Student: The target is a Sel1 repeat family protein from Hyphomonadaceae.

Target sequence: MPFADYSVDLATMLHSESAPEELYQAGLVYATGLNVEIDLIAAHKWFNLAALRGSEEAKAQRAEMAEMMSTDEVKQALQAAREWLKLMN

Starting minibinder: DELEDELKVVVAVLRHSVETHGIDKEPFEALEAELNRIVATGGSQEEKEALHEKLKELFSAVMEEIFQ

Predicted structure:
């Protein structure tokens, strides 16, 4: 088995049982570029997933991301969130 | 200006974080004022990079406070 499968899981440290706070933290990391390049699509995805899990704070940040993104970028982020949820199941 | 756009994103996220979590606004407001000056005057690339580094440092501290 290639180490890539494990490195993806370990690198993100995010999985189906991750707390809303961990998903929210991931959104903040991508939105600010702490140790990664800024990626608004990823930031929106993680804020959206955190909000679905009950993070009220993530709802505000998701809206902020959407204001700085094109319609196509928001659609991509929504699809990425749906893909991630499918992979969890 | 790509770096200027990135600075605006980080300031916006930091503003919401500070407001939402009740964190001391004073350090953030100082950096927001620096960004506003740079946008108004067309600051150098060096000034923008220095501000970016300050914002990352502040946000790292804010993250520690949020997620202790």
């Amino acid at each position: 088995m290639p180490f890539a499968d494990y490195s993806v899981d370990l690198a993100t440290m995010l999985h189906s049982e991750s707390a809303p706070e961990e998903l929210y933290q991931a959104g903040l990391v991508y939105a600010t570029g702490l140790n990664v390049e800024i990626d608004l699509i990823a930031a929106h995805k993680w804020f959206n997933l955190a909000a679905l899990r009950g993070s009220e704070e993530a709802k505000a940040q998701r809206a902020e991301m959407a204001e700085m993104m094109s319609t196509d970028e928001v659609k991509q982020a929504l699809q990425a969130a749906r893909e991630w949820l499918k992979l969890m199941n | 200006d790509e770096l200027e756009d990135e600075l605006k994103v980080v300031v916006a996220v930091l503003r919401h974080s500070v407001e939402t979590h009740g964190i001391d606004k004073e350090p953030f407001e100082a950096l927001e004022a620096e960004l506003n000056r740079i946008v108004a005057t067309g600051g150098s690339q060096e000034e923008k990079e220095a501000l970016h580094e300050k914002l990352k440092e502040l946000f790292s501290a804010v993250m520690e406070e949020i997620f202790q």

Tutor: Every structure and every effect on binding here is computed, not measured.

Student: The first trial is V13L in the binder. Is predicted binding up, down, or flat?

Tutor: Far down. Val13, on the binder's first helix, rests against target Ala31 and Thr32, and its backbone hydrogen-bonds to Gln61. The variant has no reliable placement on the target, perhaps because leucine is too long for this spot.

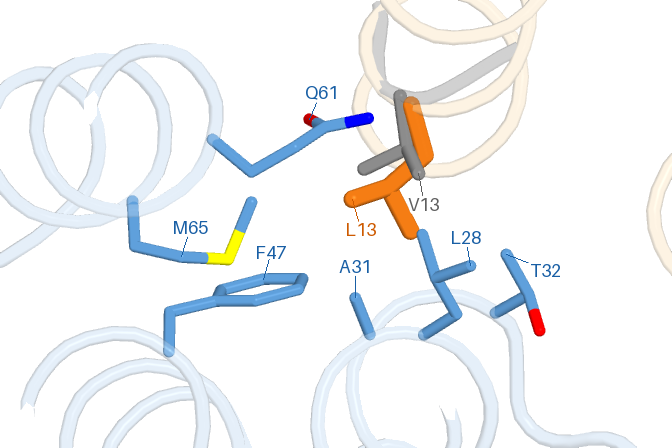
V13L overlaid on the earlier pose, with the old side chain gray, the new one orange, and target residues including Ala31, Thr32 and Gln61 blue. These views use one predicted model apiece and draw its polar contacts as dashes; the text counts only contacts that most of the models share.

Student: Where does V9I with V10E land relative to the starting design?

Tutor: Far below it in predicted binding. Binder Val9 touches target Leu40 and Met68, and Val10 touches Thr32. No convincing complex emerges. Extra bulk or a partly buried charge could be responsible, but this trial cannot separate them.

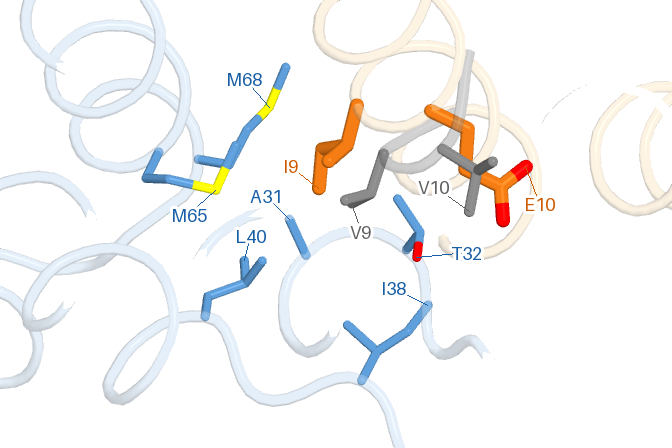
V9I and V10E near target Thr32, Leu40 and Met68.

Student: Weaker or stronger: the binder with V9F?

Tutor: Much weaker, by prediction, with no dependable docking. Target Leu40 and Met68 offer hydrophobic company, but probably too little room for an aromatic ring.

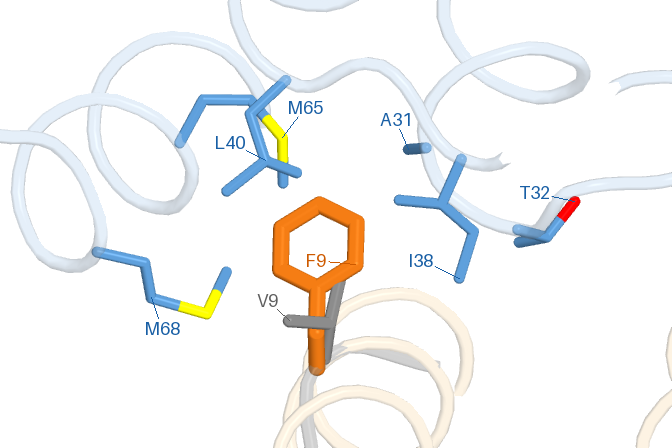
V9F overlaid on the earlier pose, beside target Leu40 and Met68.

Student: Does F59H with F67Y bind more tightly than the start?

Tutor: No, predicted binding is far weaker. On the binder's third helix, Phe59 lies against target Leu28, Thr32 and Leu34, and Phe67 against Glu21, Tyr24, Gln25 and Leu28. The variant's placement is uncertain. More polar rings may suit this surface poorly, though neither substitution can be blamed alone.

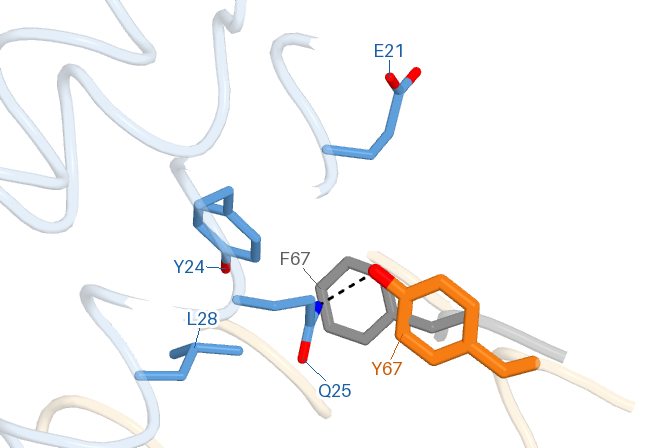
F67Y among target Glu21, Tyr24, Gln25 and Leu28.

Student: Would I regret ordering F67L?

Tutor: Probably; computed binding gets much worse, and the binder finds no clear position. Leucine is still hydrophobic, so the broad ring of Phe67 seems to matter for covering target Tyr24 and its neighbours.

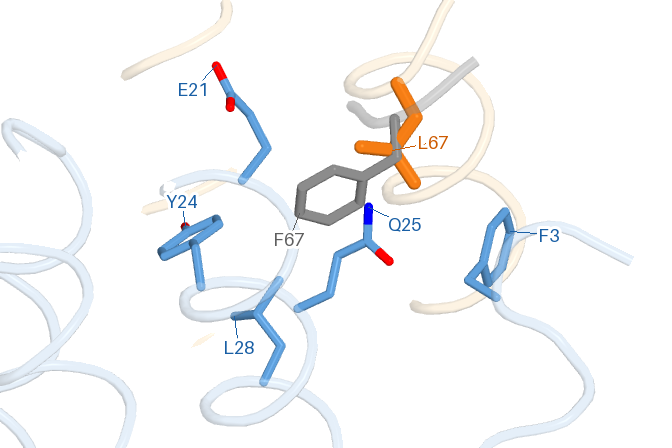
F67L with target Phe3, Tyr24, Gln25 and Leu28.

Student: Is A12Y better, worse, or the same?

Tutor: Far worse in the predictions. Binder Ala12 sits against target Glu64, where tyrosine may be too bulky, although there is no trustworthy structure to show it.

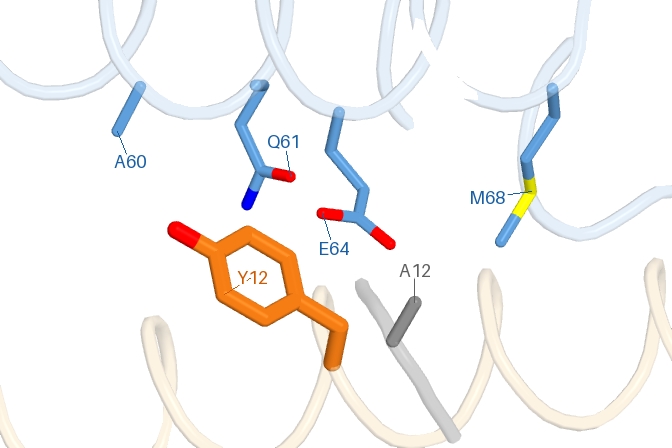
A12Y near target Gln61, Glu64 and Met68.

Student: Up, down, or flat for H16P?

Tutor: Predicted binding goes sharply down, leaving no settled complex. Binder His16 touches target Gln61 and hydrogen-bonds to Glu64. Proline cannot make that bond and, lacking a backbone amide hydrogen, probably distorts the helix too.

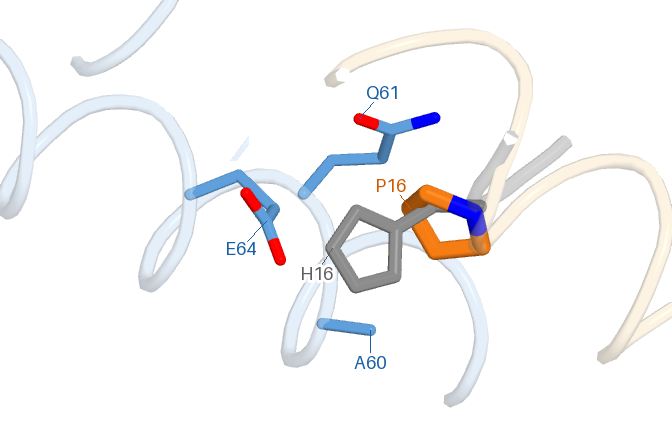
H16P beside target Ala60, Gln61 and Glu64.

Student: Where does D5R land against the start?

Tutor: Far above it in predicted binding, so it becomes the best design so far. Binder Asp5 has no steady contact, whereas Arg5 forms a salt bridge with target Glu73 and hydrogen-bonds to the Met68 backbone. Its reach and positive charge plausibly explain the gain.

Elsewhere, binder Arg15 pairs with target Glu64, binder His52 bonds to the Thr32 backbone, and binder Val13 trades packing against Ala31 for Gln61. Binder His16 lets go of Glu64.

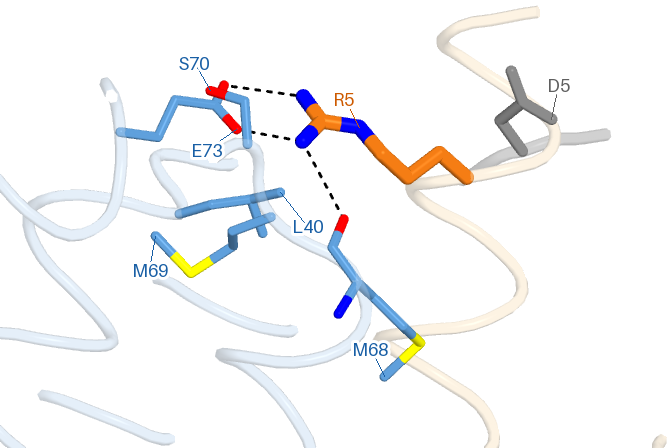
D5R near target Met68 and Glu73.

Student: Keeping Arg5, is the binder weaker or stronger with H16R?

Tutor: Weaker, as modelled. Arg16 keeps the contact with target Gln61, adds Ala60 and forms a salt bridge with Glu64. However, binder Arg5 and Arg15 lose their salt bridges, and His52 its hydrogen bond. Arg16 may be competing with Arg15 for one partner. His16 stays.

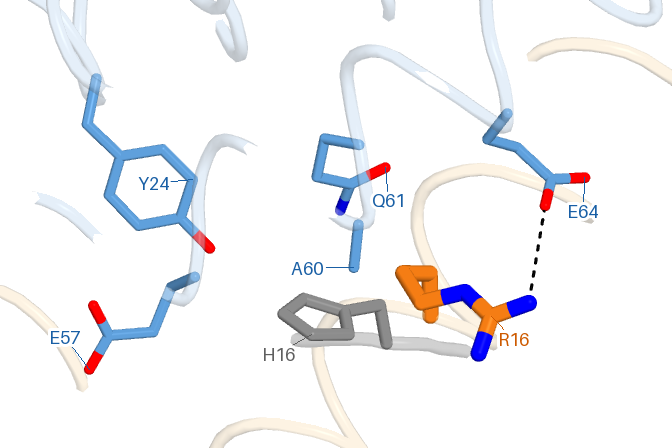
H16R with target Ala60, Gln61 and Glu64.

Student: Does S60R bind more tightly than the best design so far?

Tutor: Yes, it is predicted to, and it carries forward. Both serine and arginine at this third-helix position touch target Leu34, so the contacts do not explain the improvement.

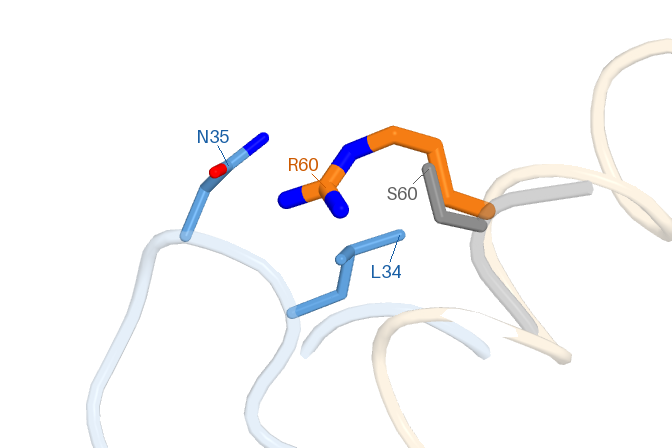
S60R beside target Leu34 and Asn35.

Student: With Arg60 in place, would I regret ordering H16R?

Tutor: Probably; expected binding worsens again, so it is dropped. Arg16 gains the bridge to target Glu64, and binder Ala12 and Val13 pick up packing contacts, though Val13 loses its packing against Gln61. The Arg5 and Arg15 salt bridges vanish once more, suggesting that the new pair costs more than it brings.

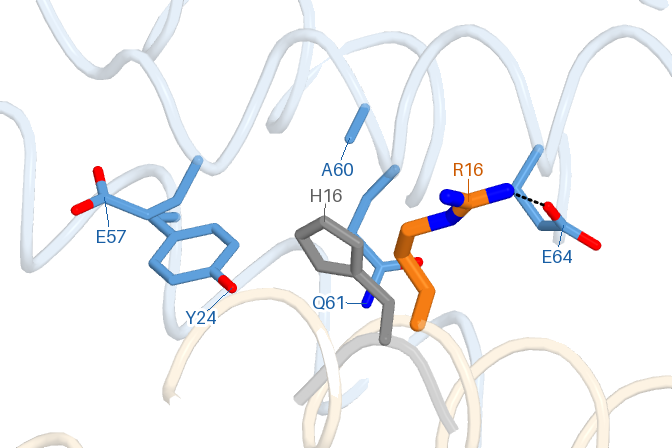
H16R near target Glu57, Ala60, Gln61 and Glu64.

Student: Is V9D better, worse, or the same?

Tutor: Much worse by prediction, with no credible bound arrangement. Aspartate would put a charge against hydrophobic target Leu40 and Met68. Together with V9F, this suggests that position 9 needs both modest size and nonpolar chemistry.

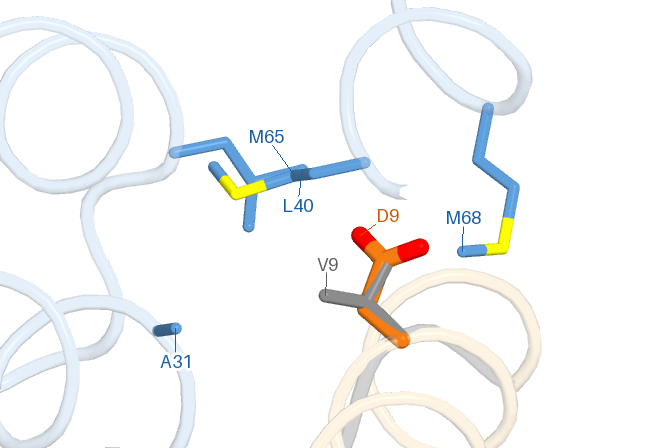
V9D overlaid on the earlier pose, near target Leu40, Met65 and Met68.

Student: Up, down, or flat with T20S?

Tutor: Flat in the predictions. Binder Thr20 leans on target Glu57, while serine only grazes it, and binder Met63 loses contact with Leu28. Those losses apparently matter little, but with nothing gained, Thr20 stays.

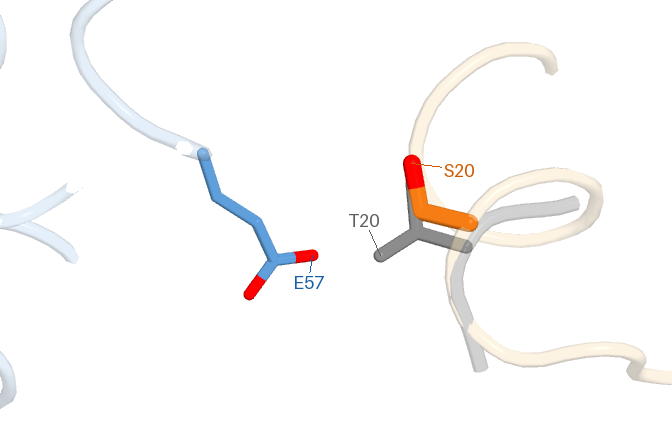
T20S beside target Glu57.

Student: Where does E6Y land relative to the best design so far?

Tutor: Above it in computed binding, and it is kept. Binder Glu6 touches target Ile38, while Tyr6 covers both Ile38 and Leu40. An aromatic ring likely suits those hydrophobic side chains better than a carboxylate does.

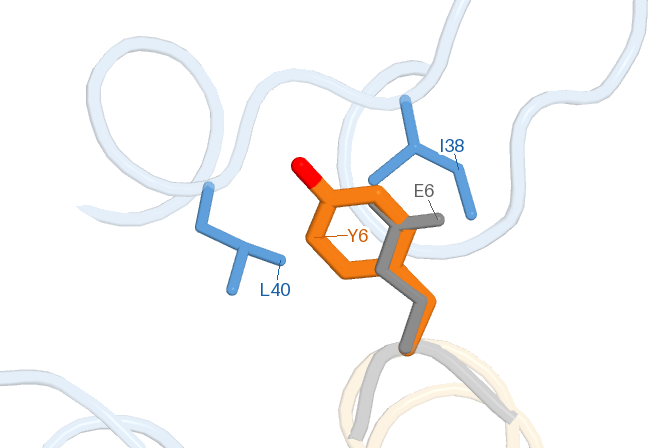
E6Y with target Ile38 and Leu40.

Student: Weaker or stronger with A12S and S17L together?

Tutor: Stronger, as predicted, and both carry forward. Binder Ser12 hydrogen-bonds to target Glu64, which alanine merely touches. Leu17 meets target Leu28, whereas Ser17 only brushes Tyr24 and Gln61. Binder Phe59 also gains contact with Leu34, while Arg15 loses its bridge to Glu64. The hydrogen bond, the hydrophobic packing or both could account for the gain.

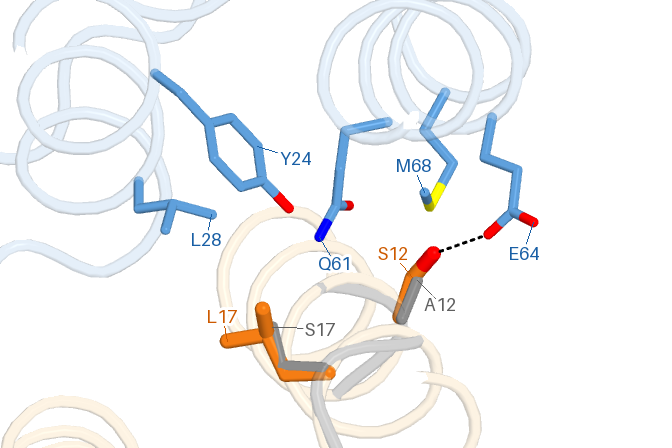
A12S and S17L near target Tyr24, Leu28, Gln61 and Glu64.

Student: Does R5F with F67L bind more tightly than that design?

Tutor: No, modelled binding is far weaker, and neither is kept. Phe5 lies against target Leu40 and Met68 but gives up arginine's salt bridge and hydrogen bond. Leu67 touches target Phe3 instead of the patch around Tyr24. Binder Ser12 gains a contact, while Val13 and Met63 lose some packing. F67L also fares badly alone, so the cost of R5F itself is unclear.

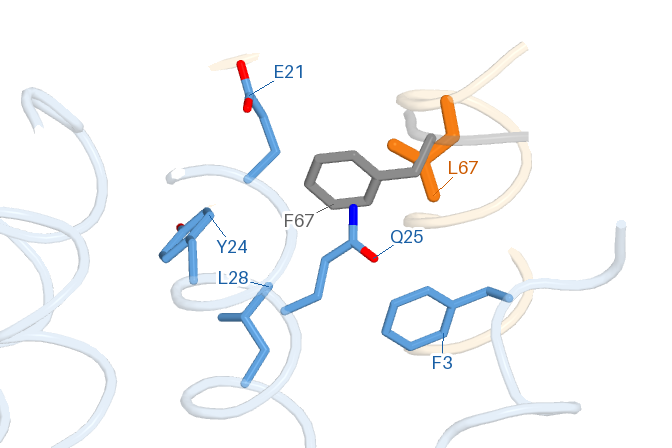
F67L among target Phe3, Glu21, Tyr24, Gln25 and Leu28.

Student: Which design is best overall?

Tutor: The one with D5R, E6Y, A12S, S17L and S60R, which is predicted to bind far better than the start.

Its sequence: DELERYLKVVVSVLRHLVETHGIDKEPFEALEAELNRIVATGGSQEEKEALHEKLKELFRAVMEEIFQ

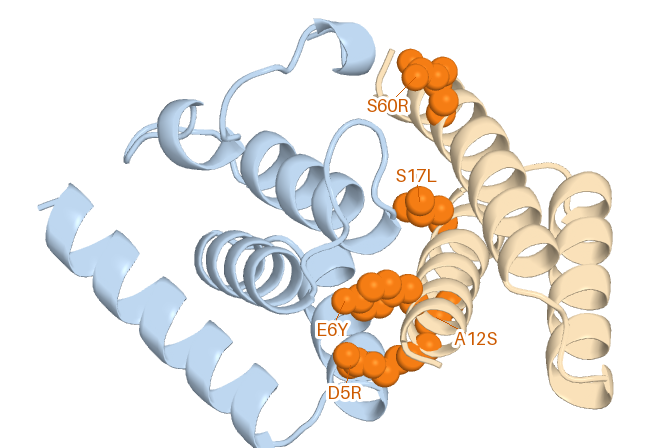
The whole final complex, with the target pale blue, the binder pale orange and side chains that differ from the start as orange spheres.

Student: What does this target want from a binder?

Tutor: The predictions favor compact hydrophobic residues at binder positions 9 and 13, with Val9 against target Leu40, Met65 and Met68, and Val13 against Thr32 and Gln61. On the third helix, they favor Phe67 across the target's Tyr24 patch, alongside Phe59 and Met63 around Leu28, though those two are never varied alone.

Around that core, they favor Arg5 reaching target Glu73, Tyr6 covering Ile38 and Leu40, and Arg60 beside Leu34. Small, polar Ser12 and hydrophobic Leu17 are favored as a pair, and position 20 accepts threonine or serine.

They argue against extra bulk at 9 or 13, a large ring at 12, negative charge at 9, leucine at 67, and proline at 16. Arginine at 16 is also disfavored, since its new salt bridge comes with the loss of existing ones.